# Minibinder variants against a helix-and-loop site on ClpP1

The site posed a mixed chemical problem: a glycine-rich loop offered mostly backbone, while the neighbouring helical surface interspersed small and branched hydrophobic side chains with charges of both signs. It belonged to ATP-dependent Clp protease proteolytic subunit 1 (ClpP1) of Paraburkholderia xenovorans.

Target sequence: MHSSYPTITGLGLVPTVIEQSGRGERAYDIYSRLLRERIVFLVGPVNEQSASVIVAQLLFLESENPDKDISFYINSPGGSVYDGLAIYDTMQFIKPEVSTLCTGFAASMGTFLLTAGQRGKRYALPNARIMIHQPSGGSQGTAADVEIQAKEVLYLRERLNAMMAERTGRSIEEIARDTDRDNFMSAHAAKTYGLVDEVLETRAALGASPHLHDR

Starting minibinder, 94 residues: SRHDEAEVVDADDDGVLFRLSDGRRIYVRPRNVVKLLKEGGNLALIFKDEDGNVYFYFFTDPDAEDVPDELSGPEGRARALRLAIRHARRFLAG

Co-folded model of the target and the binder:
């Protein structure tokens, strides 16, 4: 049974990679293997689970080598602002520079983290779609409960707008206007807007620069 | 998308028409306004429907610096609605 038929092929299993070394074989899931190359992924929503793993990976990579860049690949619709800020703060806190690369889609907190990469090392692949909007929230309940929630969302909106303005070089007024509605951009439009620094056509374009450490 | 957030559908000189997340519409006039809150350039209009349920709508205004941190009471609620109408009309136009 086990040798003849995969138990769950293509149904959400994380592939295992077998690596031969001078000390024998080692098995890694693909993400653990890529982590050895200092590559961290955000794929899917920003939440407690993804943020805790990413924060741990960033801290681990710092401990392994505080002087080598970390590569942060992003394909995310966003999610929890609090969990996104945990990732953001860790990116700024650690000594290694963190480069970012949008693969496919970045929206909301995903875009916030994309643009939070080291200046000059924020990238998008050519067909990436990048979206910005204001954080939102809602609740029903007593007036007092709704007020508490509204005050918290107001605080977050103001803080995130100020940070986005800093990261893009745009005024906070421009950010507020441009995020009034969902604002989808091509990779090139996002570069012009200041969300990323370069659109990368191929790995060779990056290989002419020592920004990412390939194996 | 953004569940629970009211969406501007229309506005006139007297009020703002919102669509709620369940698809219901509510026309907000001064009597529906609870208050407006401010943090920096960000504003929250807090309003109620005919059944007393309370909602909020976030917007920005470049002149929000001159708005107190809270607008309440009859005059404050009227001013809050005027700010929301101005924003909603600009939003719908553009």
């Amino acid at each position: 049974m086990h040798s003849s038929y995969p138990t769950i092929t293509g149904l959400g299993l994380v592939p295992t990679v077998i690596e031969q070394s001078g000390r024998g074989e080692r098995a890694y899931d693909i993400y653990s293997r890529l982590l050895r190359e200092r590559i961290v992924f955000l794929v899917g929503p920003v939440n407690e689970q993804s943020a805790s793993v990413i924060v741990a990976q960033l801290l681990f990579l710092e401990s392994e080598n505080p002087d080598k860049d970390i590569s942060f690949y992003i394909n995310s619709p966003g999610g929890s602002v609090y969990d996104g800020l945990a990732i953001y703060d860790t990116m700024q806190f650690i000594k290694p520079e963190v480069s970012t690369l949008c693969t496919g889609f970045a929206a909301s907190m995903g875009t916030f983290l994309l643009t939070a990469g080291q200046r000059g090392k924020r990238y998008a692949l050519p067909n990436a779609r990048i979206m910005i909007h204001q954080p939102s929230g809602g609740s029903q309940g007593t007036a007092a409960d709704v007020e508490i929630q509204a005050k918290e969302v107001l605080y977050l909106r103001e803080r995130l707008n100020a940070m986005m303005a800093e990261r893009t070089g745009r005024s906070i007024e421009e950010i507020a206007r441009d995020t009034d509605r969902d604002n989808f951009m091509s990779a090139h439009a996002a570069k012009t807007y200041g969300l990323v620094d370069e659109v990368l056509e191929t790995r060779a374009a990056l290989g002419a620069s020592p920004h990412l450490h390939d194996r | 998308s953004r569940h629970d957030e009211a969406e501007v559908v229309d506005a006139d000189d007297d009020g703002v028409l919102f669509r709620l997340s369940d698809g219901r519409r509510i026309y907000v006039r001064p009597r529906n306004v609870v208050k407006l809150l401010k943090e920096g350039g960000n504003l929250a209009l807090i309003f109620k429907d005919e059944d007393g349920n309370v909602y909020f709508y976030f917007f920005t205004d470049p002149d929000a610096e001159d708005v107190p941190d809270e607008l309440s009471g009859p005059e404050g609620r009227a001013r809050a609605l005027r700010l929301a109408i101005r924003h909603a009309r600009r939003f719908l136009a553009g």

All structures were computed, and every gain, loss or retention of binding was predicted rather than measured.

In the starting model, binder strands 4 to 6 lay against the target helix containing Ala143 to Glu158. The binder's Asp4 and Phe56 touched the glycine-rich loop, and its Phe91 met target Asp180 and Arg181. Each mutant was made from, and compared with, the best design up to that point, called the working design. All mutations were in the binder.

## 1. p.Glu39His/p.Ala44Val/p.Phe59Glu

In the predictions, p.Glu39His/p.Ala44Val/p.Phe59Glu appeared to compromise binding, and it was dropped. Binder Glu39 and Ala44 had both rested against target Leu154, while Phe59 only grazed target Arg157. The mutant could not be placed reliably on the target, so there were no new contacts to explain the loss.

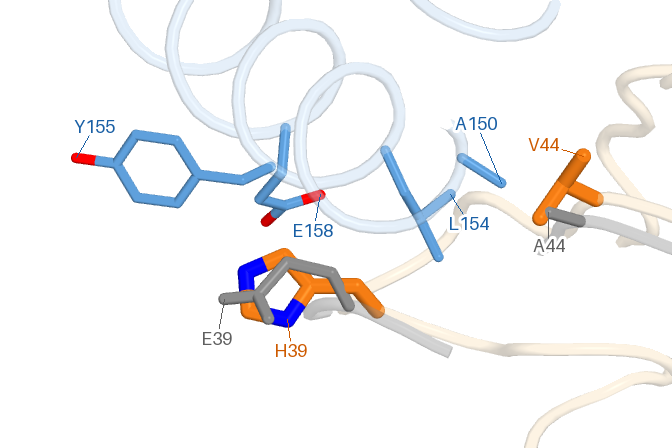
The p.Glu39His/p.Ala44Val mutations, with old side chains in gray, new ones in orange, and target Ala150, Leu154, Tyr155 and Glu158 in blue. Only one of the repeated predictions is pictured each time, with dashes for its possible hydrogen bonds; a bond that most other predictions lack is treated as absent in the text.

## 2. p.His87Lys

The binder bearing p.His87Lys was predicted to engage the target about as tightly as the working design, and was not kept. On the binder's helix, lysine turned a marginal contact with target Asp180 into a salt bridge. Binder Phe91 lost its packing against that same aspartate, which may have offset the gain.

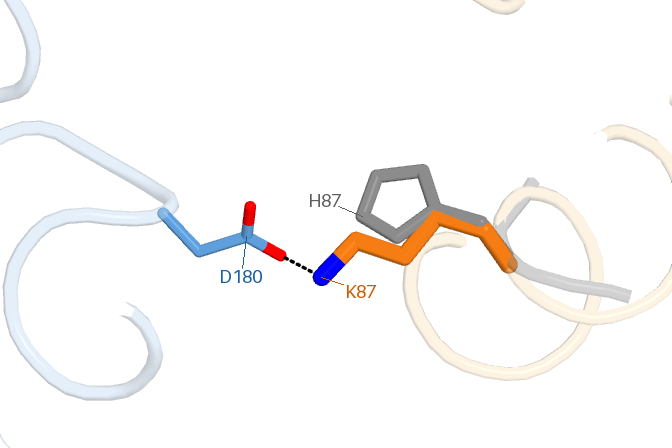
The p.His87Lys mutation beside target Asp180.

## 3. p.Glu39Arg

With p.Glu39Arg, computed binding was stronger, and this mutant became the working design. On strand 4, glutamate had lain against target Leu154 and Glu158, putting two acids together. Arginine kept both contacts, reached target Tyr155 and formed a salt bridge with Glu158. Replacing repulsion with attraction probably outweighed the loss of hydrogen bonds from binder Gly41 and Asn42 to that glutamate.

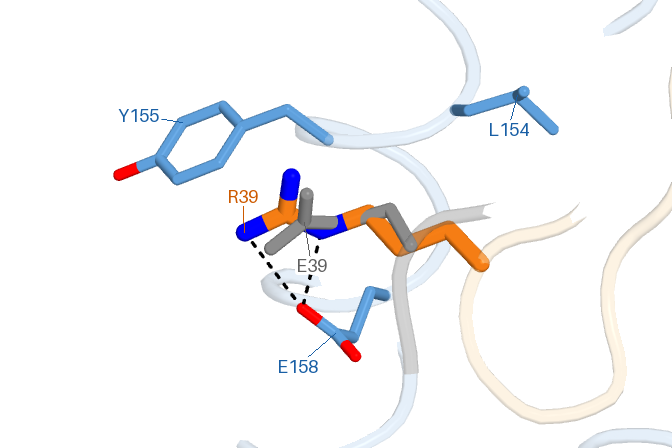
The p.Glu39Arg mutation with target Leu154, Tyr155 and Glu158.

## 4. p.Asn53Ser/p.Phe56Tyr/p.Phe59Asn

Modelling suggested that p.Asn53Ser/p.Phe56Tyr/p.Phe59Asn, all on strand 6, weakened binding, so it was set aside. Tyr56 hydrogen-bonded to the backbone of target Gly137 and Gly138 but lost phenylalanine's packing against Ser139 and Ala150. Binder position 53 had no stable contact before or after, and position 59 lost its faint touch on target Arg157. Asparagine favors strands less than phenylalanine does, so the sheet itself may have suffered.

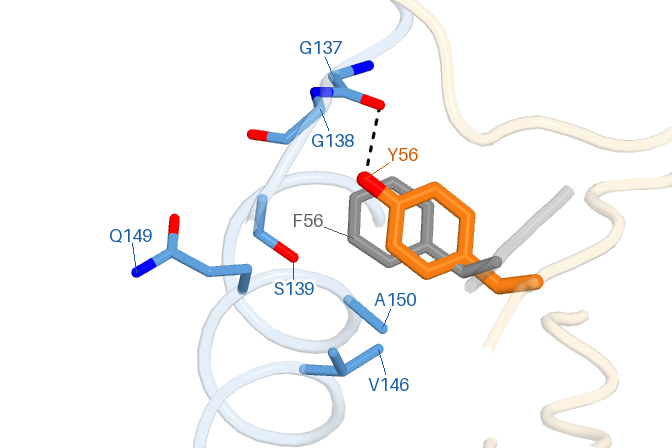
The p.Phe56Tyr mutation with target Gly137 to Ser139, Val146, Gln149 and Ala150.

## 5. p.Asp4Val/p.Thr60Tyr

The p.Asp4Val/p.Thr60Tyr mutant was predicted to hold the target more tightly, and both mutations were carried forward. The old residues had scarcely reached the target. In the N-terminal loop, Val4 now made a backbone-to-backbone hydrogen bond with target Ser139, while the larger Tyr60 on strand 6 packed against target Glu173 and Ala176. Either change could have supplied the gain.

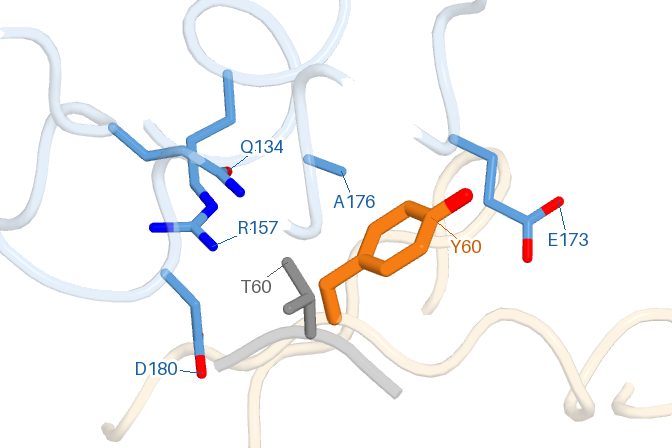
The p.Thr60Tyr mutation with target Arg157, Glu173, Ala176 and Asp180.

## 6. p.Tyr60Phe

With p.Tyr60Phe, predicted binding stayed about level, and tyrosine was retained. Phenylalanine preserved the packing against target Glu173 and Ala176 and added Ile172, suggesting that the hydroxyl was dispensable.

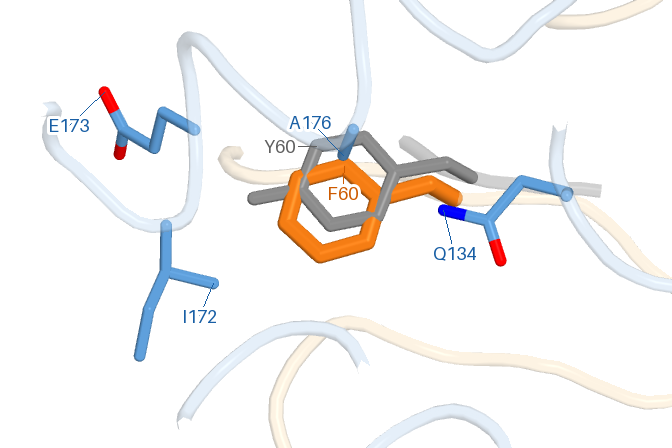
The p.Tyr60Phe mutation near target Gln134, Ile172, Glu173 and Ala176.

## 7. p.Tyr60Ile

In the calculations, p.Tyr60Ile appeared neutral, and it was not adopted. Isoleucine stayed on target Ala176 and exchanged Glu173 for Asp180. This patch apparently accepted a branched aliphatic group as readily as a ring.

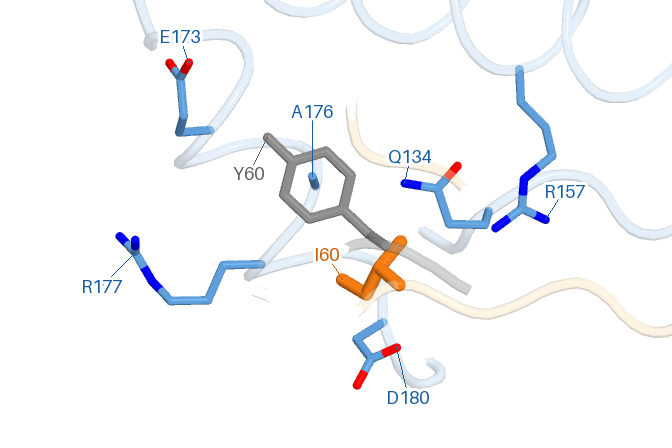
The p.Tyr60Ile mutation near target Glu173, Ala176, Arg177 and Asp180.

## 8. p.Gly40His/p.Tyr55Glu/p.Phe56His

The binder carrying p.Gly40His/p.Tyr55Glu/p.Phe56His was expected to engage less tightly than the working design, and was discarded. His40, in a loop, gained a hydrogen bond to target Glu158. However, Glu55 lost tyrosine's packing against target Gln140, and His56 kept only Gly138 and Val146 from phenylalanine's broad footprint on the target. Thinner packing at two adjacent positions may have been responsible, although no mutation was isolated.

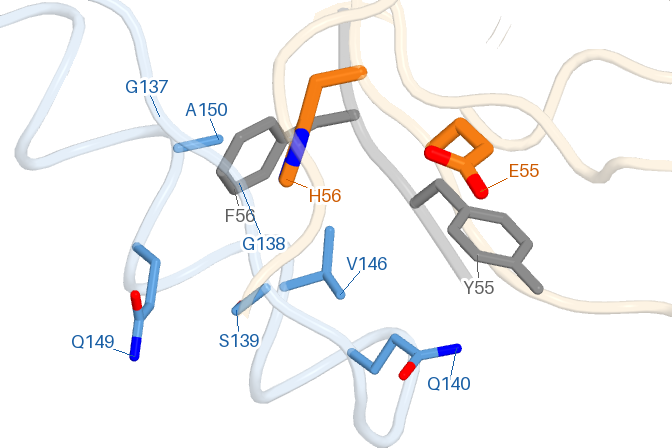
The p.Tyr55Glu/p.Phe56His mutations with target Gly137 to Gln140 and Val146.

## 9. p.Arg2Lys/p.Val54Ala/p.Gly94Arg

The p.Arg2Lys/p.Val54Ala/p.Gly94Arg mutant was computed to bind more strongly and became the working design. On strand 6, Ala54 gave up valine's contact with target Thr142, kept Ala143 and Val146, and gained a backbone-to-backbone hydrogen bond with Gly141. The smaller side chain may have let the backbones approach. Lys2 preserved the backbone bond to target Gln140, and position 94 still had no lasting contact. Elsewhere, binder Arg24 and Val34 gained contacts with target Gln140 and Ala143, respectively. Credit could go only to the set as a whole.

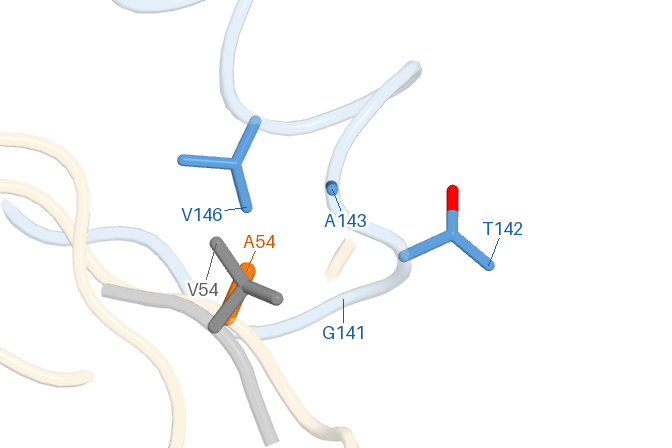
The p.Val54Ala mutation with target Gly141, Thr142, Ala143 and Val146.

## 10. p.Phe56Tyr

On its own, p.Phe56Tyr appeared neutral for predicted binding, and phenylalanine stayed. Tyrosine reproduced the old packing and added a hydrogen bond to the backbone of target Gly138, without evident benefit. This hinted that the loss in mutant 4 involved the accompanying mutations, although the working design had since changed.

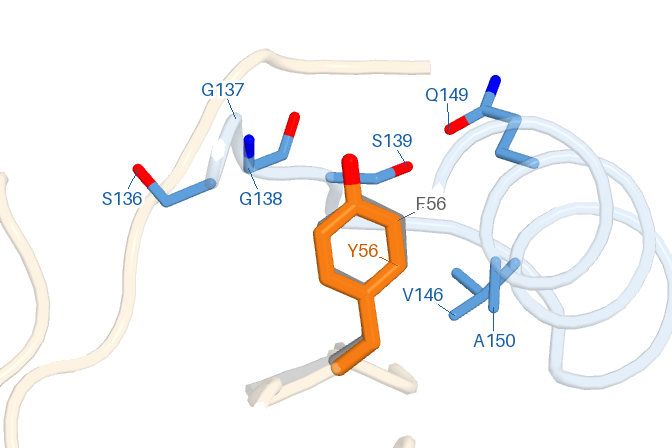
The p.Phe56Tyr mutation against target Ser136 to Ser139, Val146, Gln149 and Ala150.

## 11. p.Asn42Asp

The binder bearing p.Asn42Asp was modelled as engaging about as tightly as the working design, which remained in place. On strand 5, a hydrogen bond to target Arg157 became a salt bridge. The cost of desolvating a charge, or the nearness of target Glu158, may have cancelled the attraction.

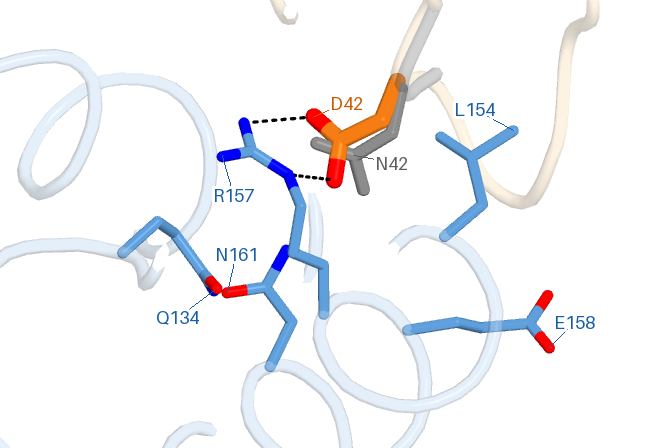
The p.Asn42Asp mutation with target Leu154, Arg157, Glu158 and Asn161.

## 12. p.Lys35Phe/p.Leu43Gly/p.Phe56Gln

With p.Lys35Phe/p.Leu43Gly/p.Phe56Gln, predicted binding was far weaker, and the mutant was rejected. Phe35 on strand 4 still touched target Glu147 but could not replace lysine's salt bridge. Gln56 covered less of the target than phenylalanine had, and binder Lys2 and Val4 lost their backbone bonds to the target loop. Position 43 only brushed target Leu154 in either form, but glycine there may have destabilized strand 5.

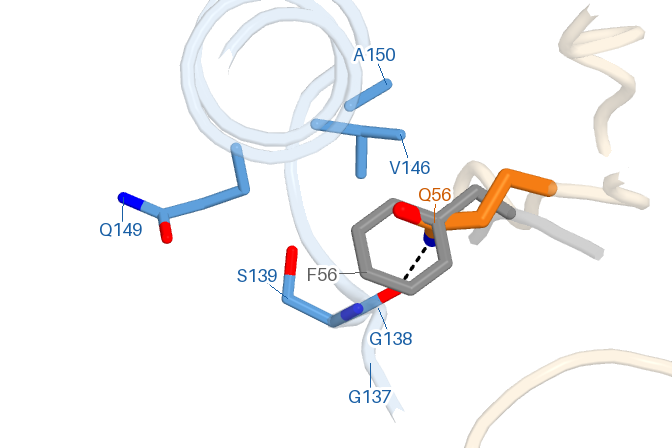
The p.Phe56Gln mutation with target Gly137 to Ser139, Val146, Gln149 and Ala150.

## 13. p.Phe56Gln/p.Phe58Pro

By the calculations, p.Phe56Gln/p.Phe58Pro left binding roughly unchanged, and it was not carried forward. Gln56 packed less widely but hydrogen-bonded to target Ser139. Pro58 kept target Val153 and Arg157 while losing Ala150 and Leu154. The contacts did not explain why proline was tolerated in a strand. The result did suggest that glutamine alone had not caused the large loss in mutant 12.

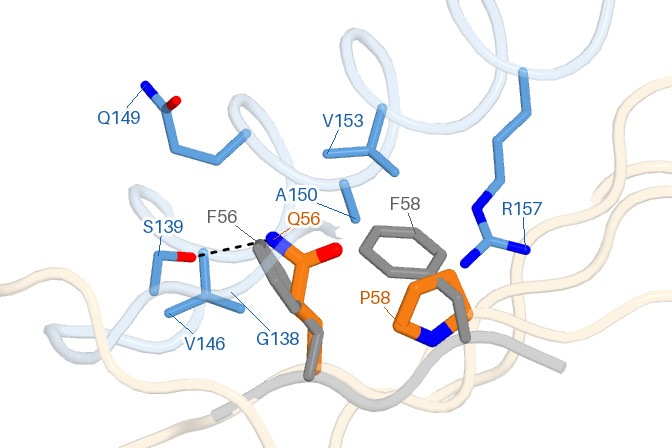
The p.Phe56Gln/p.Phe58Pro mutations with target Ser139, Val146, Ala150, Val153 and Arg157.

## 14. p.Asn42Tyr/p.Tyr55Asn/p.Phe56Ala

The p.Asn42Tyr/p.Tyr55Asn/p.Phe56Ala mutant was predicted to hold on about as tightly as the working design, and did not replace it. Ala56 surrendered nearly all the ring's packing. Tyr42 traded a hydrogen bond to target Arg157 for one to Asn161 and lay along Arg157, Glu158 and Asn161, while Asn55 replaced packing against target Gln140 with a hydrogen bond. These new contacts may have compensated.

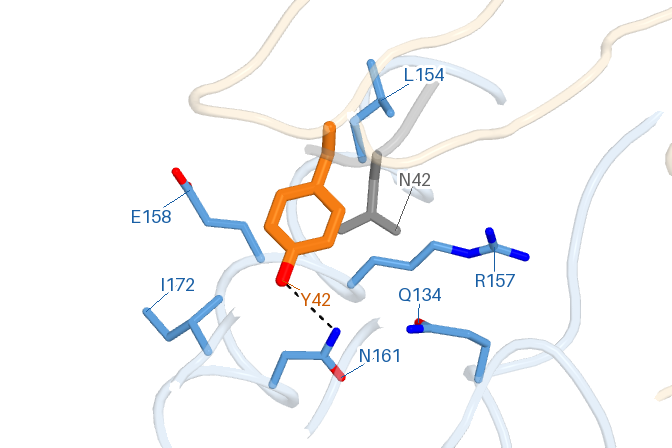
The p.Asn42Tyr mutation near target Arg157, Glu158, Asn161 and Ile172.

## 15. p.Phe91Glu

With p.Phe91Glu, computed binding was weaker, so phenylalanine was kept. From the binder's helix, Phe91 had packed against target Arg181 and made a backbone hydrogen bond to it. Glutamate formed a salt bridge with that arginine instead, but sat close to target Asp180. Repulsion and lost packing probably outweighed the new ion pair.

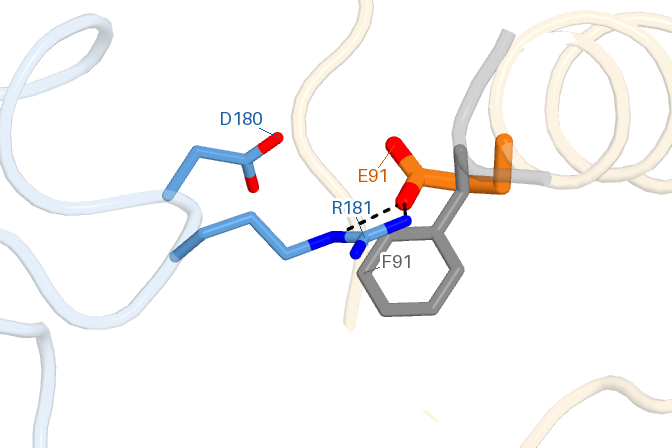
The p.Phe91Glu mutation beside target Asp180 and Arg181.

## The final design

Mutant 9 was the best overall, carrying p.Arg2Lys/p.Asp4Val/p.Glu39Arg/p.Val54Ala/p.Thr60Tyr/p.Gly94Arg relative to the start. Its predicted binding was far better than the starting design's, and its interface was modelled with confidence.

Final sequence: SKHVEAEVVDADDDGVLFRLSDGRRIYVRPRNVVKLLKRGGNLALIFKDEDGNAYFYFFYDPDAEDVPDELSGPEGRARALRLAIRHARRFLAR

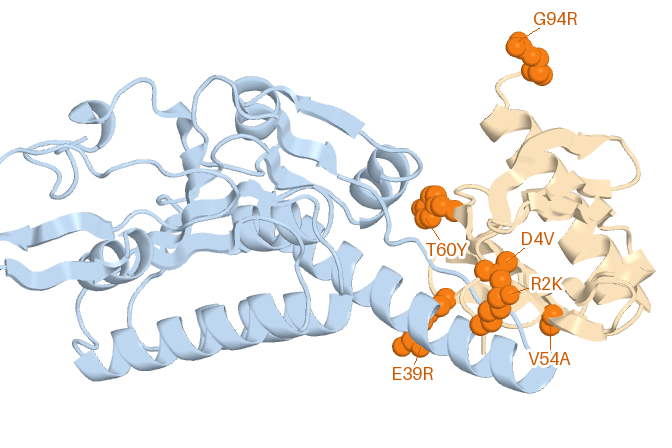
The final complex, with the target in pale blue, the binder in pale orange and side chains that differ from the start as orange spheres.

## What this target wanted from a binder

Along the target helix, the predictions favored hydrophobic packing flanked by positive charge. Binder Ala44, Ile46 and Phe58 covered the patch around target Ala150 and Leu154, while binder Arg39 and Lys35 paired with target Glu158 and Glu147. Arg39 had the clearest support, having been tested alone.

At the target loop, the favored design made backbone hydrogen bonds from binder positions 2, 4 and 54, with a small side chain at 54. Phenylalanine or tyrosine at 56 spanned loop and helix, though glutamine and alanine were tolerated in some combinations. Tyrosine, phenylalanine and isoleucine served about equally at binder position 60 against target Ala176, and phenylalanine suited position 91 against target Arg181.

The predictions disfavored acids facing target acids, as at binder positions 39 and 91. They also disfavored combinations that made Phe59 polar, placed glutamate at 55 beside histidine at 56, or removed Lys35 while putting glycine at 43, though individual blame there was uncertain. An extra salt bridge or hydrogen bond, as at binder positions 42, 56 and 87, was not by itself enough to improve predicted binding.